Side-chain choices for a minibinder against HmrR

A tyrosine on a short strand, offering both an aromatic ring and a hydrogen-bonding hydroxyl, is the most distinctive residue at this site on the HTH-type transcriptional regulator HmrR from Actinomycetes. Nearby, a helix presents arginines and a phenylalanine. The binder is an 85-residue minibinder that meets this surface with strands and loops. All the complexes here are computer models, and the binding outcomes are predicted from them rather than measured.

Target sequence: MLIGELAARTGVTTRALRFYEEQGLLTSGRTAAGYREYEEDAVARVRNIRELLHLGFTVEDVRAFAPYLDRELPDVFPYEPRCASGYAAVGPPRVAELNERIARLTRLRDQLVSRMPWLDPEQPPGDEPVIPPEK

Starting binder: GVRIKIFYEVGGRVIMRELEYVNNGHRVYVSTVFPDPDDTEPITELMIIRGNEHFFIKVKDYDEVKRILRERGISTKALDEFIAQ

Predicted starting complex, target first:
Amino acid sequence: MLIGELAARTGVTTRALRFYEEQGLLTSGRTAAGYREYEEDAVARVRNIRELLHLGFTVEDVRAFAPYLDRELPDVFPYEPRCASGYAAVGPPRVAELNERIARLTRLRDQLVSRMPWLDPEQPPGDEPVIPPEK
Amino acid sequence: GVRIKIFYEVGGRVIMRELEYVNNGHRVYVSTVFPDPDDTEPITELMIIRGNEHFFIKVKDYDEVKRILRERGISTKALDEFIAQ
């Protein structure tokens, strides 16, 4: 298949596919006319790359999943205490980064609700205006 | 610097033009490509790299590219020259 079909079937841009190739995550052949050509197994590989990036891994982190890129990603990744596999090393920083974002968004939401108390689901507005007392 | 890459099909038709430049801590790629030999109209795509972050942005035209670049504080001068060629 050509790059346009692969992009459509996987929901990525053609530039993303070229970038994955530049990064060594994807390979292509060439047609006689010089267009990129992909085997059917490229669909699963691109979907796996896209799924890992959607979880918030960087392109560099995705390399740690190399054993899984050519096959179906497990619903639950195995953990072996004796295995220092690459993907076990990239998980903890990713989770820490997500927790930091959650804390930041929580603070932002709390600030908004403190200034507009009717946005709290526990304190829905009534029909009457609420005018705060003067300072 | 500014880089322009052009790829040709066998027979001489341009299949891709790509502008690459760096500005304001961003690496910018603007691509115009014919993904399929049968396509009569190209598609335009924008990629922006900032540190470890990669943004792959589907765009309608160069005007949308300019709007996105300006919103991010990125110069459009290299893009204006690329369009004019």

Each mutant is built on the best design so far and compared with it, and only improvements carry forward.

1. His54 to Ile changes a residue on the binder's fifth strand that rests against target Phe19. With this mutation, the binder is predicted to hold the target far less firmly. No reliable bound arrangement emerges, so the contacts cannot explain why isoleucine, normally a reasonable partner for an aromatic ring, fares badly in this background.

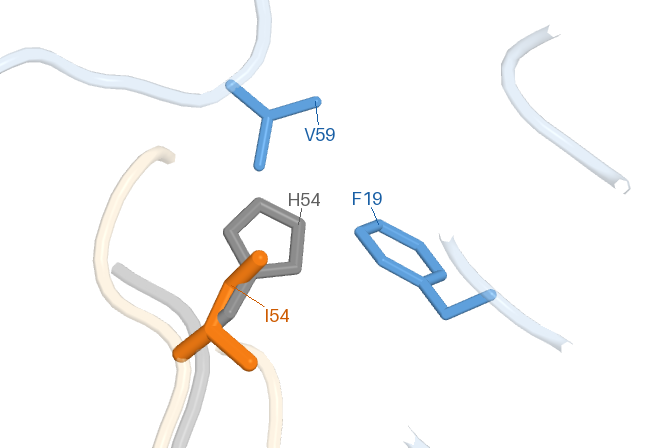
His54 to Ile, overlaid on the earlier pose, with the old side chain in gray, the new one in orange, and target Phe19 and Val59 in blue. These views use one predicted model apiece and draw its polar contacts as dashes; the discussion ignores those that don't recur across predictions.

2. Met16 to Leu alters the second strand, where methionine lies against target Arg18. Were the binder to take on leucine, the expected result would be better binding, so the mutation is kept. Leu16 touches the same arginine. Being less flexible, it may give up less freedom on binding, though the contacts themselves show no difference.

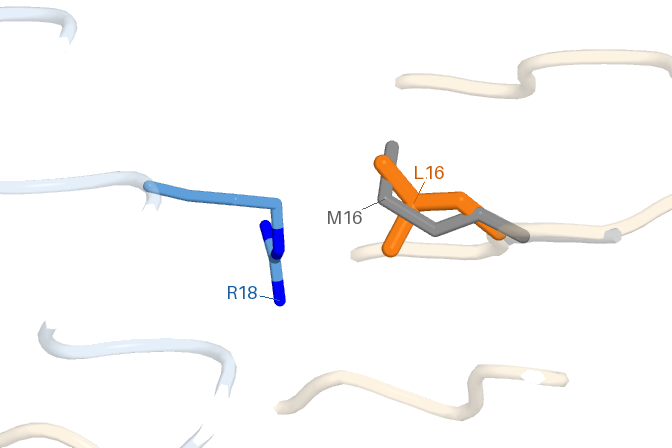
Met16 to Leu beside target Arg18.

3. Val10 to Gly removes a loop side chain that touches target Ala33, at a spot where the two backbones also hydrogen-bond. With glycine, the binder likely ranks far below the best design so far. The model cannot place it with confidence. Glycine could still make the backbone bond, so lost packing and a floppier loop are the plausible causes.

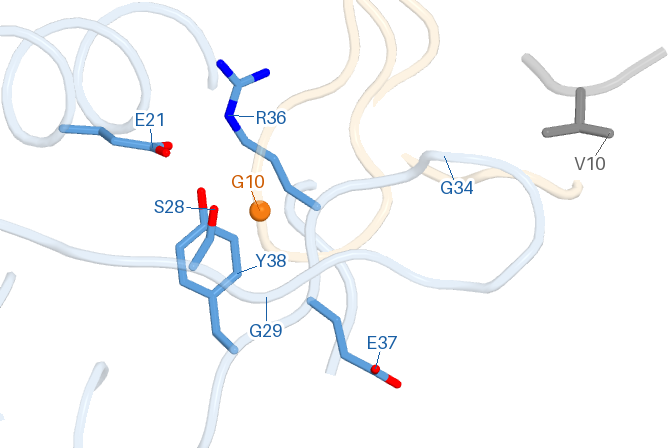
Val10 to Gly, overlaid on the earlier pose, with target residues including Gly29, Gly34 and Arg36.

4. Glu9 to Ile replaces the neighboring loop residue, which leans on target Tyr35 and hydrogen-bonds to it. The computed hold on the target is far weaker, and the binder finds no convincing position. Isoleucine's side chain cannot accept a hydrogen bond, which suggests that the tyrosine needs a polar partner here.

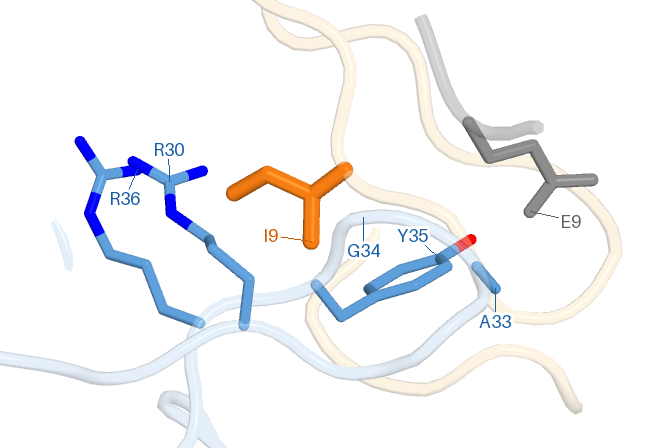
Glu9 to Ile, overlaid on the earlier pose, near target Ala33, Tyr35 and Arg36.

5. Phe56 to Glu swaps out a fifth-strand ring that covers target Thr13, Arg15, Ala16 and Phe19. This swap would leave predicted binding about the same, so Phe56 stays. Glu56 sits against target Val12 and Thr13, hydrogen-bonding to the threonine's backbone and side chain. Elsewhere, among other shifts, binder Lys5 gains a salt bridge to target Glu22, while binder Leu16 and His54 lose their packing. The gains and losses appear to cancel.

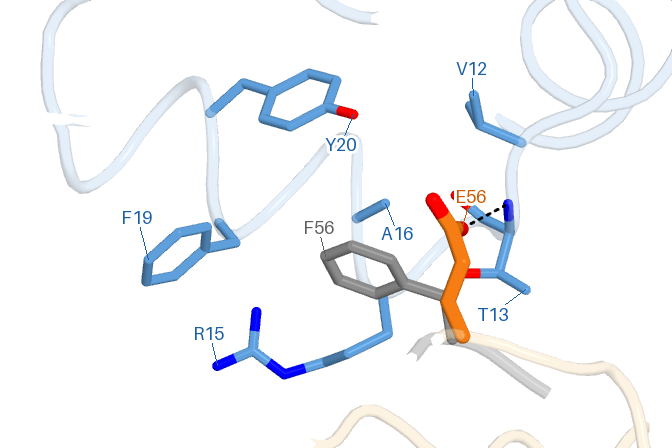
Phe56 to Glu among target Val12, Thr13, Ala16 and Phe19.

6. Phe7 to Glu changes a first-strand residue that has no consistent contact with the target. With glutamate, the binder likely ranks above the best design so far, and Glu7 carries forward alongside Leu16. It forms salt bridges with target Arg30 and Arg36. The gain probably comes from giving this positive patch a negative partner, a role phenylalanine cannot fill.

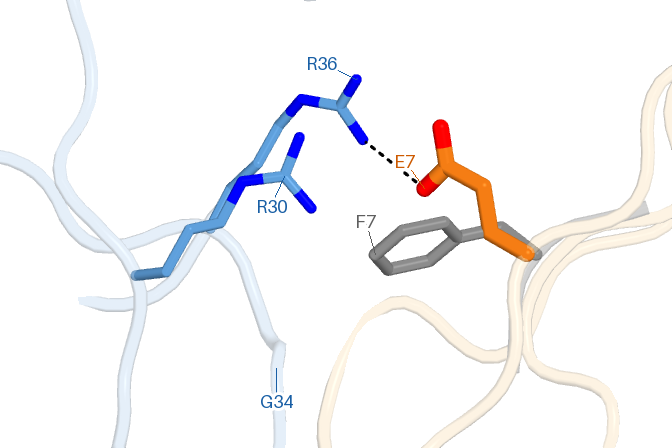
Phe7 to Glu with target Arg30, Gly34 and Arg36.

7. Ile43 to Thr and Met47 to Ser come together on the fourth strand. Ile43 only grazes target Thr14, whereas Met47 lies against target Arg15 and Phe19. With both mutations, the binder is predicted to grip far less firmly, and no dependable complex forms in the model. Serine is probably too short and polar to replace methionine's packing, but neither mutation is tested alone.

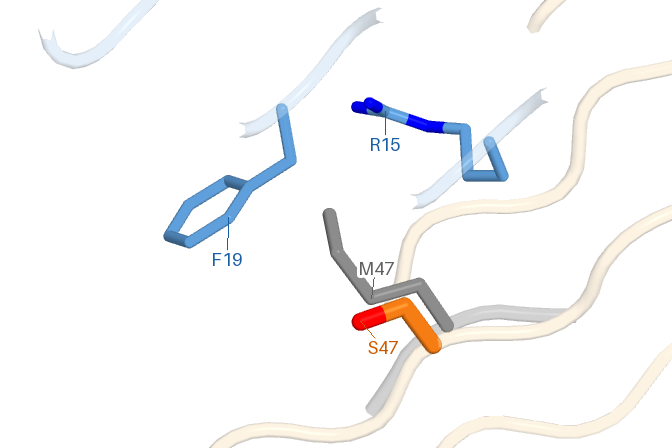
Met47 to Ser, overlaid on the earlier pose, beside target Arg15 and Phe19.

8. His54 to Ile and Phe56 to Glu now appear as a pair. In the current design, His54 touches target Phe19 and Val59, and Phe56 touches target Arg15, Ala16 and Phe19. Were the binder to adopt both, modelled binding would improve, and both are kept. Ile54 meets target Phe19, as binder Ile49 now does too, while Glu56 contacts target Val12 and hydrogen-bonds to Thr13. Binder Glu45 loses its packing against target Arg15.

Separately, Ile54 is predicted to be very harmful and Glu56 neutral. Perhaps replacing the bulky Phe56 lets the isoleucines settle around the target's ring. The background also differs, however, since neither single mutant has Glu7 and the first also lacks Leu16, so cooperation between the pair remains an inference.

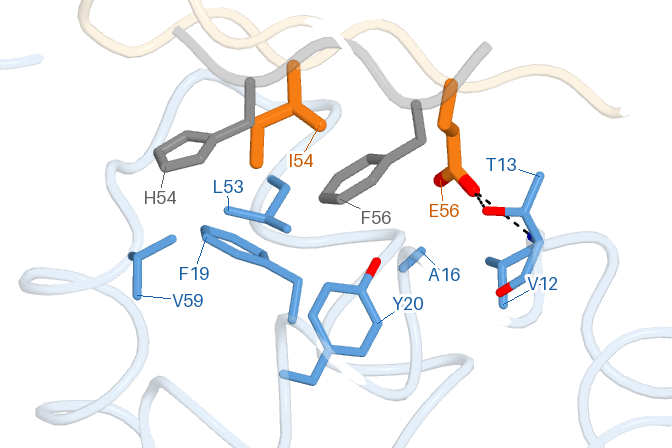
His54 to Ile and Phe56 to Glu, with target residues including Val12, Thr13, Phe19 and Val59.

9. Val33 to Ala trims a third-strand residue that just brushes target Thr14 and Arg18. This binder likely ranks alongside the best design so far, and valine stays. Alanine makes no lasting contact, suggesting that valine's light touch contributes little.

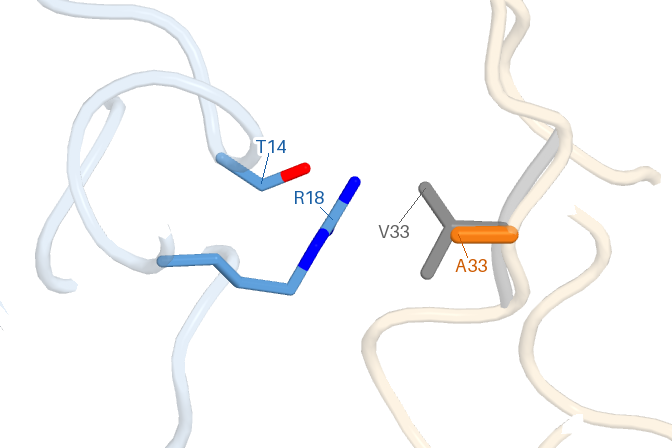
Val33 to Ala near target Thr14 and Arg18.

10. Lys5 to Glu reverses a first-strand charge that sits close to the similarly positive target Arg36. With glutamate, the binder is expected to hold on about as firmly, so lysine remains. Removing a repulsion sounds useful, but Glu5 finds no stable partner, and the flexible lysine may pay little penalty in the first place.

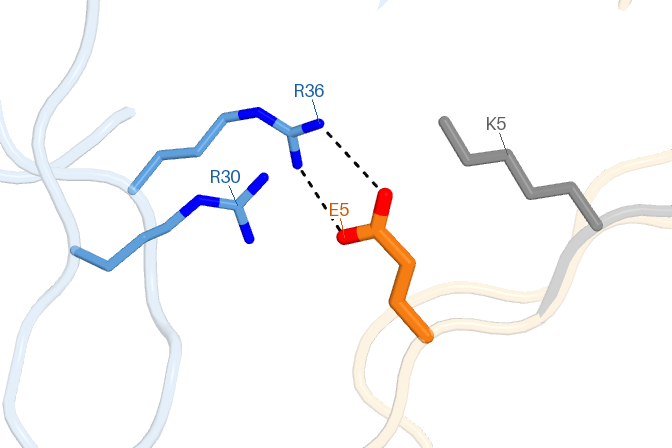
Lys5 to Glu, with the old binder overlaid on the new pose, near target Arg30 and Arg36.

11. Asp36 to Leu and Ile57 to Gln alter a loop residue resting on target Leu2 and a fifth-strand residue that skims target Thr13. Together they would bring a predicted loss of binding. Leu36 only brushes target Leu2 and Tyr35, and Gln57 stays marginal. Binder Met47 and Glu56 gain contact with target Ala16, but binder Glu9 loses its hydrogen bond to target Tyr35. That loss may outweigh the new packing, though it cannot be assigned to either mutation.

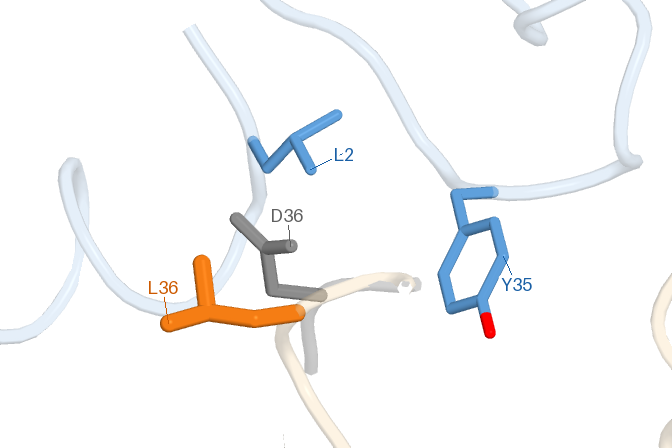
Asp36 to Leu with target Leu2 and Tyr35.

12. Glu45 to Tyr replaces a fourth-strand residue that nestles against target Thr13 and Thr14, hydrogen-bonding to the Thr14 side chain and the backbone of Thr14 and Arg15. With tyrosine, the binder likely falls far below the best design so far. Its placement becomes uncertain. Target Thr14 and Arg15 begin a helix, where exposed backbone NH groups suit a carboxylate, and a bulky neutral ring presumably cannot cap it in the same way.

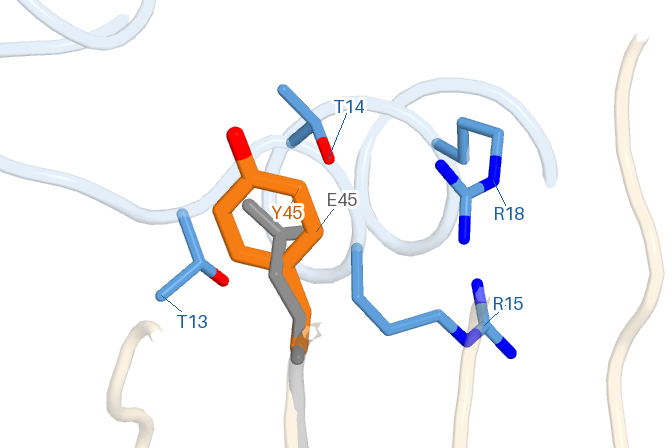
Glu45 to Tyr with target Thr13, Thr14, Arg15 and Arg18.

13. Pro35 to Trp enlarges a loop residue in glancing contact with target Leu2, Ile3, Gly4, Thr14 and Tyr35. With tryptophan, the binder holds the target less firmly in the prediction. The new ring does press against target Gly4 and Thr14, so added contact is not enough. Proline's restraint on the loop may be worth more, or tryptophan may fit awkwardly.

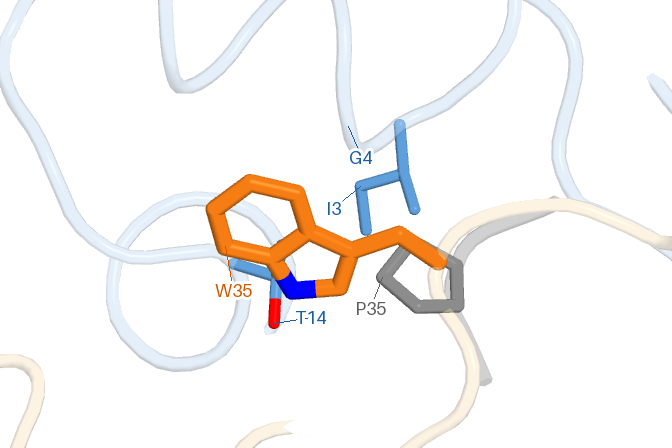
Pro35 to Trp beside target Ile3, Gly4 and Thr14.

14. Leu16 to Asn revisits the second-strand position lying against target Arg18. Were the binder to take asparagine, computed binding would hardly change, so leucine stays. Asn16 scarcely reaches the arginine. This argues against hydrophobic packing alone as the reason leucine outperforms methionine, and the contacts leave that difference unexplained.

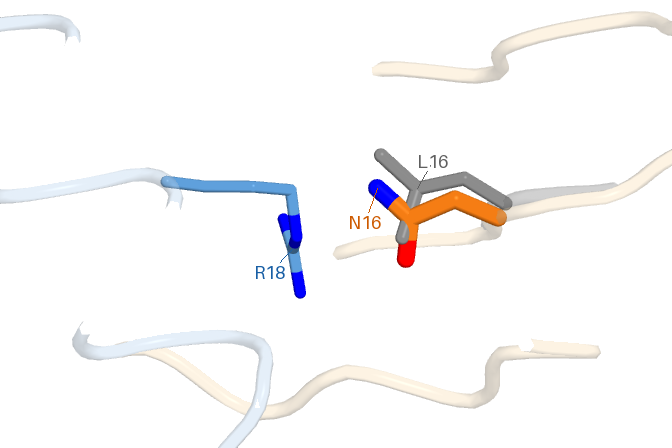
Leu16 to Asn beside target Arg18.

15. Pro37 to Gln and Asn52 to Leu change separate loops. The proline sits against target Leu2 and Tyr35, and the asparagine against target Thr58. The double mutant likely ranks far beneath the best design so far, with no trustworthy pose to inspect. Both original residues often shape turns, so either loop could be disturbed, and their effects cannot be separated.

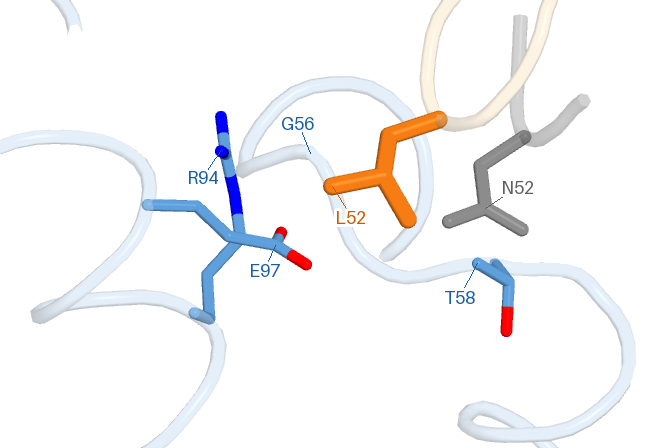
Asn52 to Leu with target Gly56, Thr58, Arg94 and Glu97.

16. Glu9 to Asp shortens the loop side chain that touches and hydrogen-bonds to target Tyr35. The modelled grip is about as firm, and Glu9 is retained. Aspartate preserves both interactions. Set beside the isoleucine mutant, this suggests that the carboxylate matters more than the length of its tether.

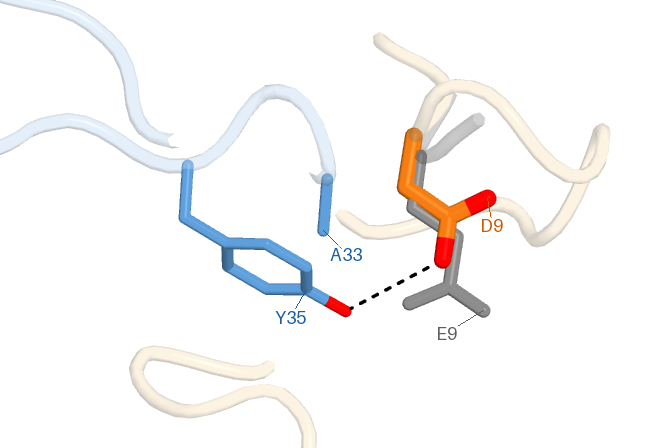
Glu9 to Asp with target Ala33 and Tyr35.

17. Glu9 to Asp returns, together with Glu18 to Arg. Binder Glu9 partners target Tyr35, while binder Glu18, on the second strand, lies along target Arg15 and forms salt bridges with it and target Arg18. Taking on both mutations would cause a large predicted loss of binding, and the model settles on no clear complex. Since Asp9 alone is tolerated, the likely cause is the charge reversal, which sets an arginine against the target's own arginines.

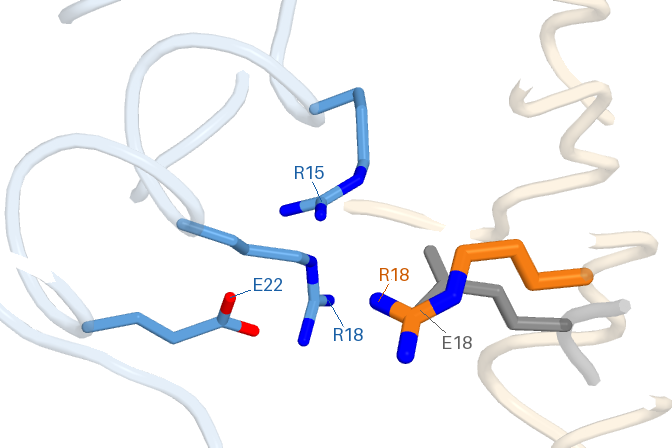
Glu18 to Arg facing target Arg15, Arg18 and Glu22.

The best design overall is mutant 8, which carries Phe7 to Glu, Met16 to Leu, His54 to Ile and Phe56 to Glu. It is predicted to bind far better than the starting binder, and its interface is modelled with confidence.

Final binder: GVRIKIEYEVGGRVILRELEYVNNGHRVYVSTVFPDPDDTEPITELMIIRGNEIFEIKVKDYDEVKRILRERGISTKALDEFIAQ

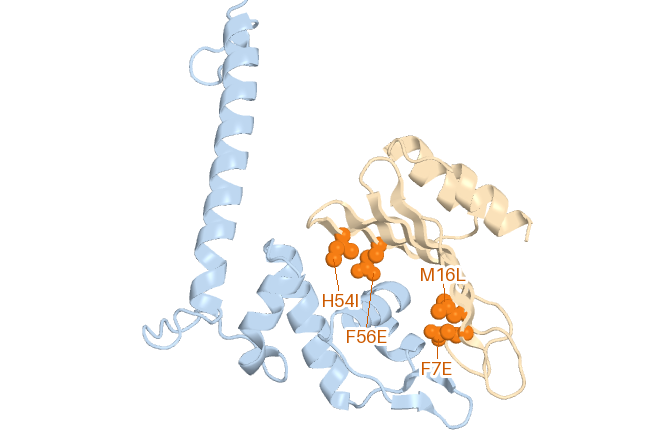
The whole final complex, with the target in pale blue, the binder in pale orange, and side chains that differ from the start as orange spheres.

For this target, the predictions favor well-placed acidic side chains around a small hydrophobic patch. Binder Glu7 pairs with target Arg30 and Arg36, and binder Glu18 with target Arg15 and Arg18. Binder Glu45 caps the helix beginning at target Thr14, while binder Glu56 bonds to the adjacent Thr13. Target Tyr35 accepts either glutamate or aspartate at binder position 9. Around target Phe19, the favored set is binder Met47, Ile49 and Ile54, with Ile54 supported only in the company of Glu7, Leu16 and Glu56.

The predictions also favor keeping the binder's loops intact, including Val10, Pro35 and, on evidence from double mutants only, Asp36, Pro37 and Asn52. Binder positions 5 and 33 look more forgiving, and position 16 takes leucine or asparagine. The choices to avoid on the binder are a positive charge at 18, an aromatic ring in place of the carboxylate at 45, a nonpolar side chain at 9, glycine at 10 and extra bulk at 35.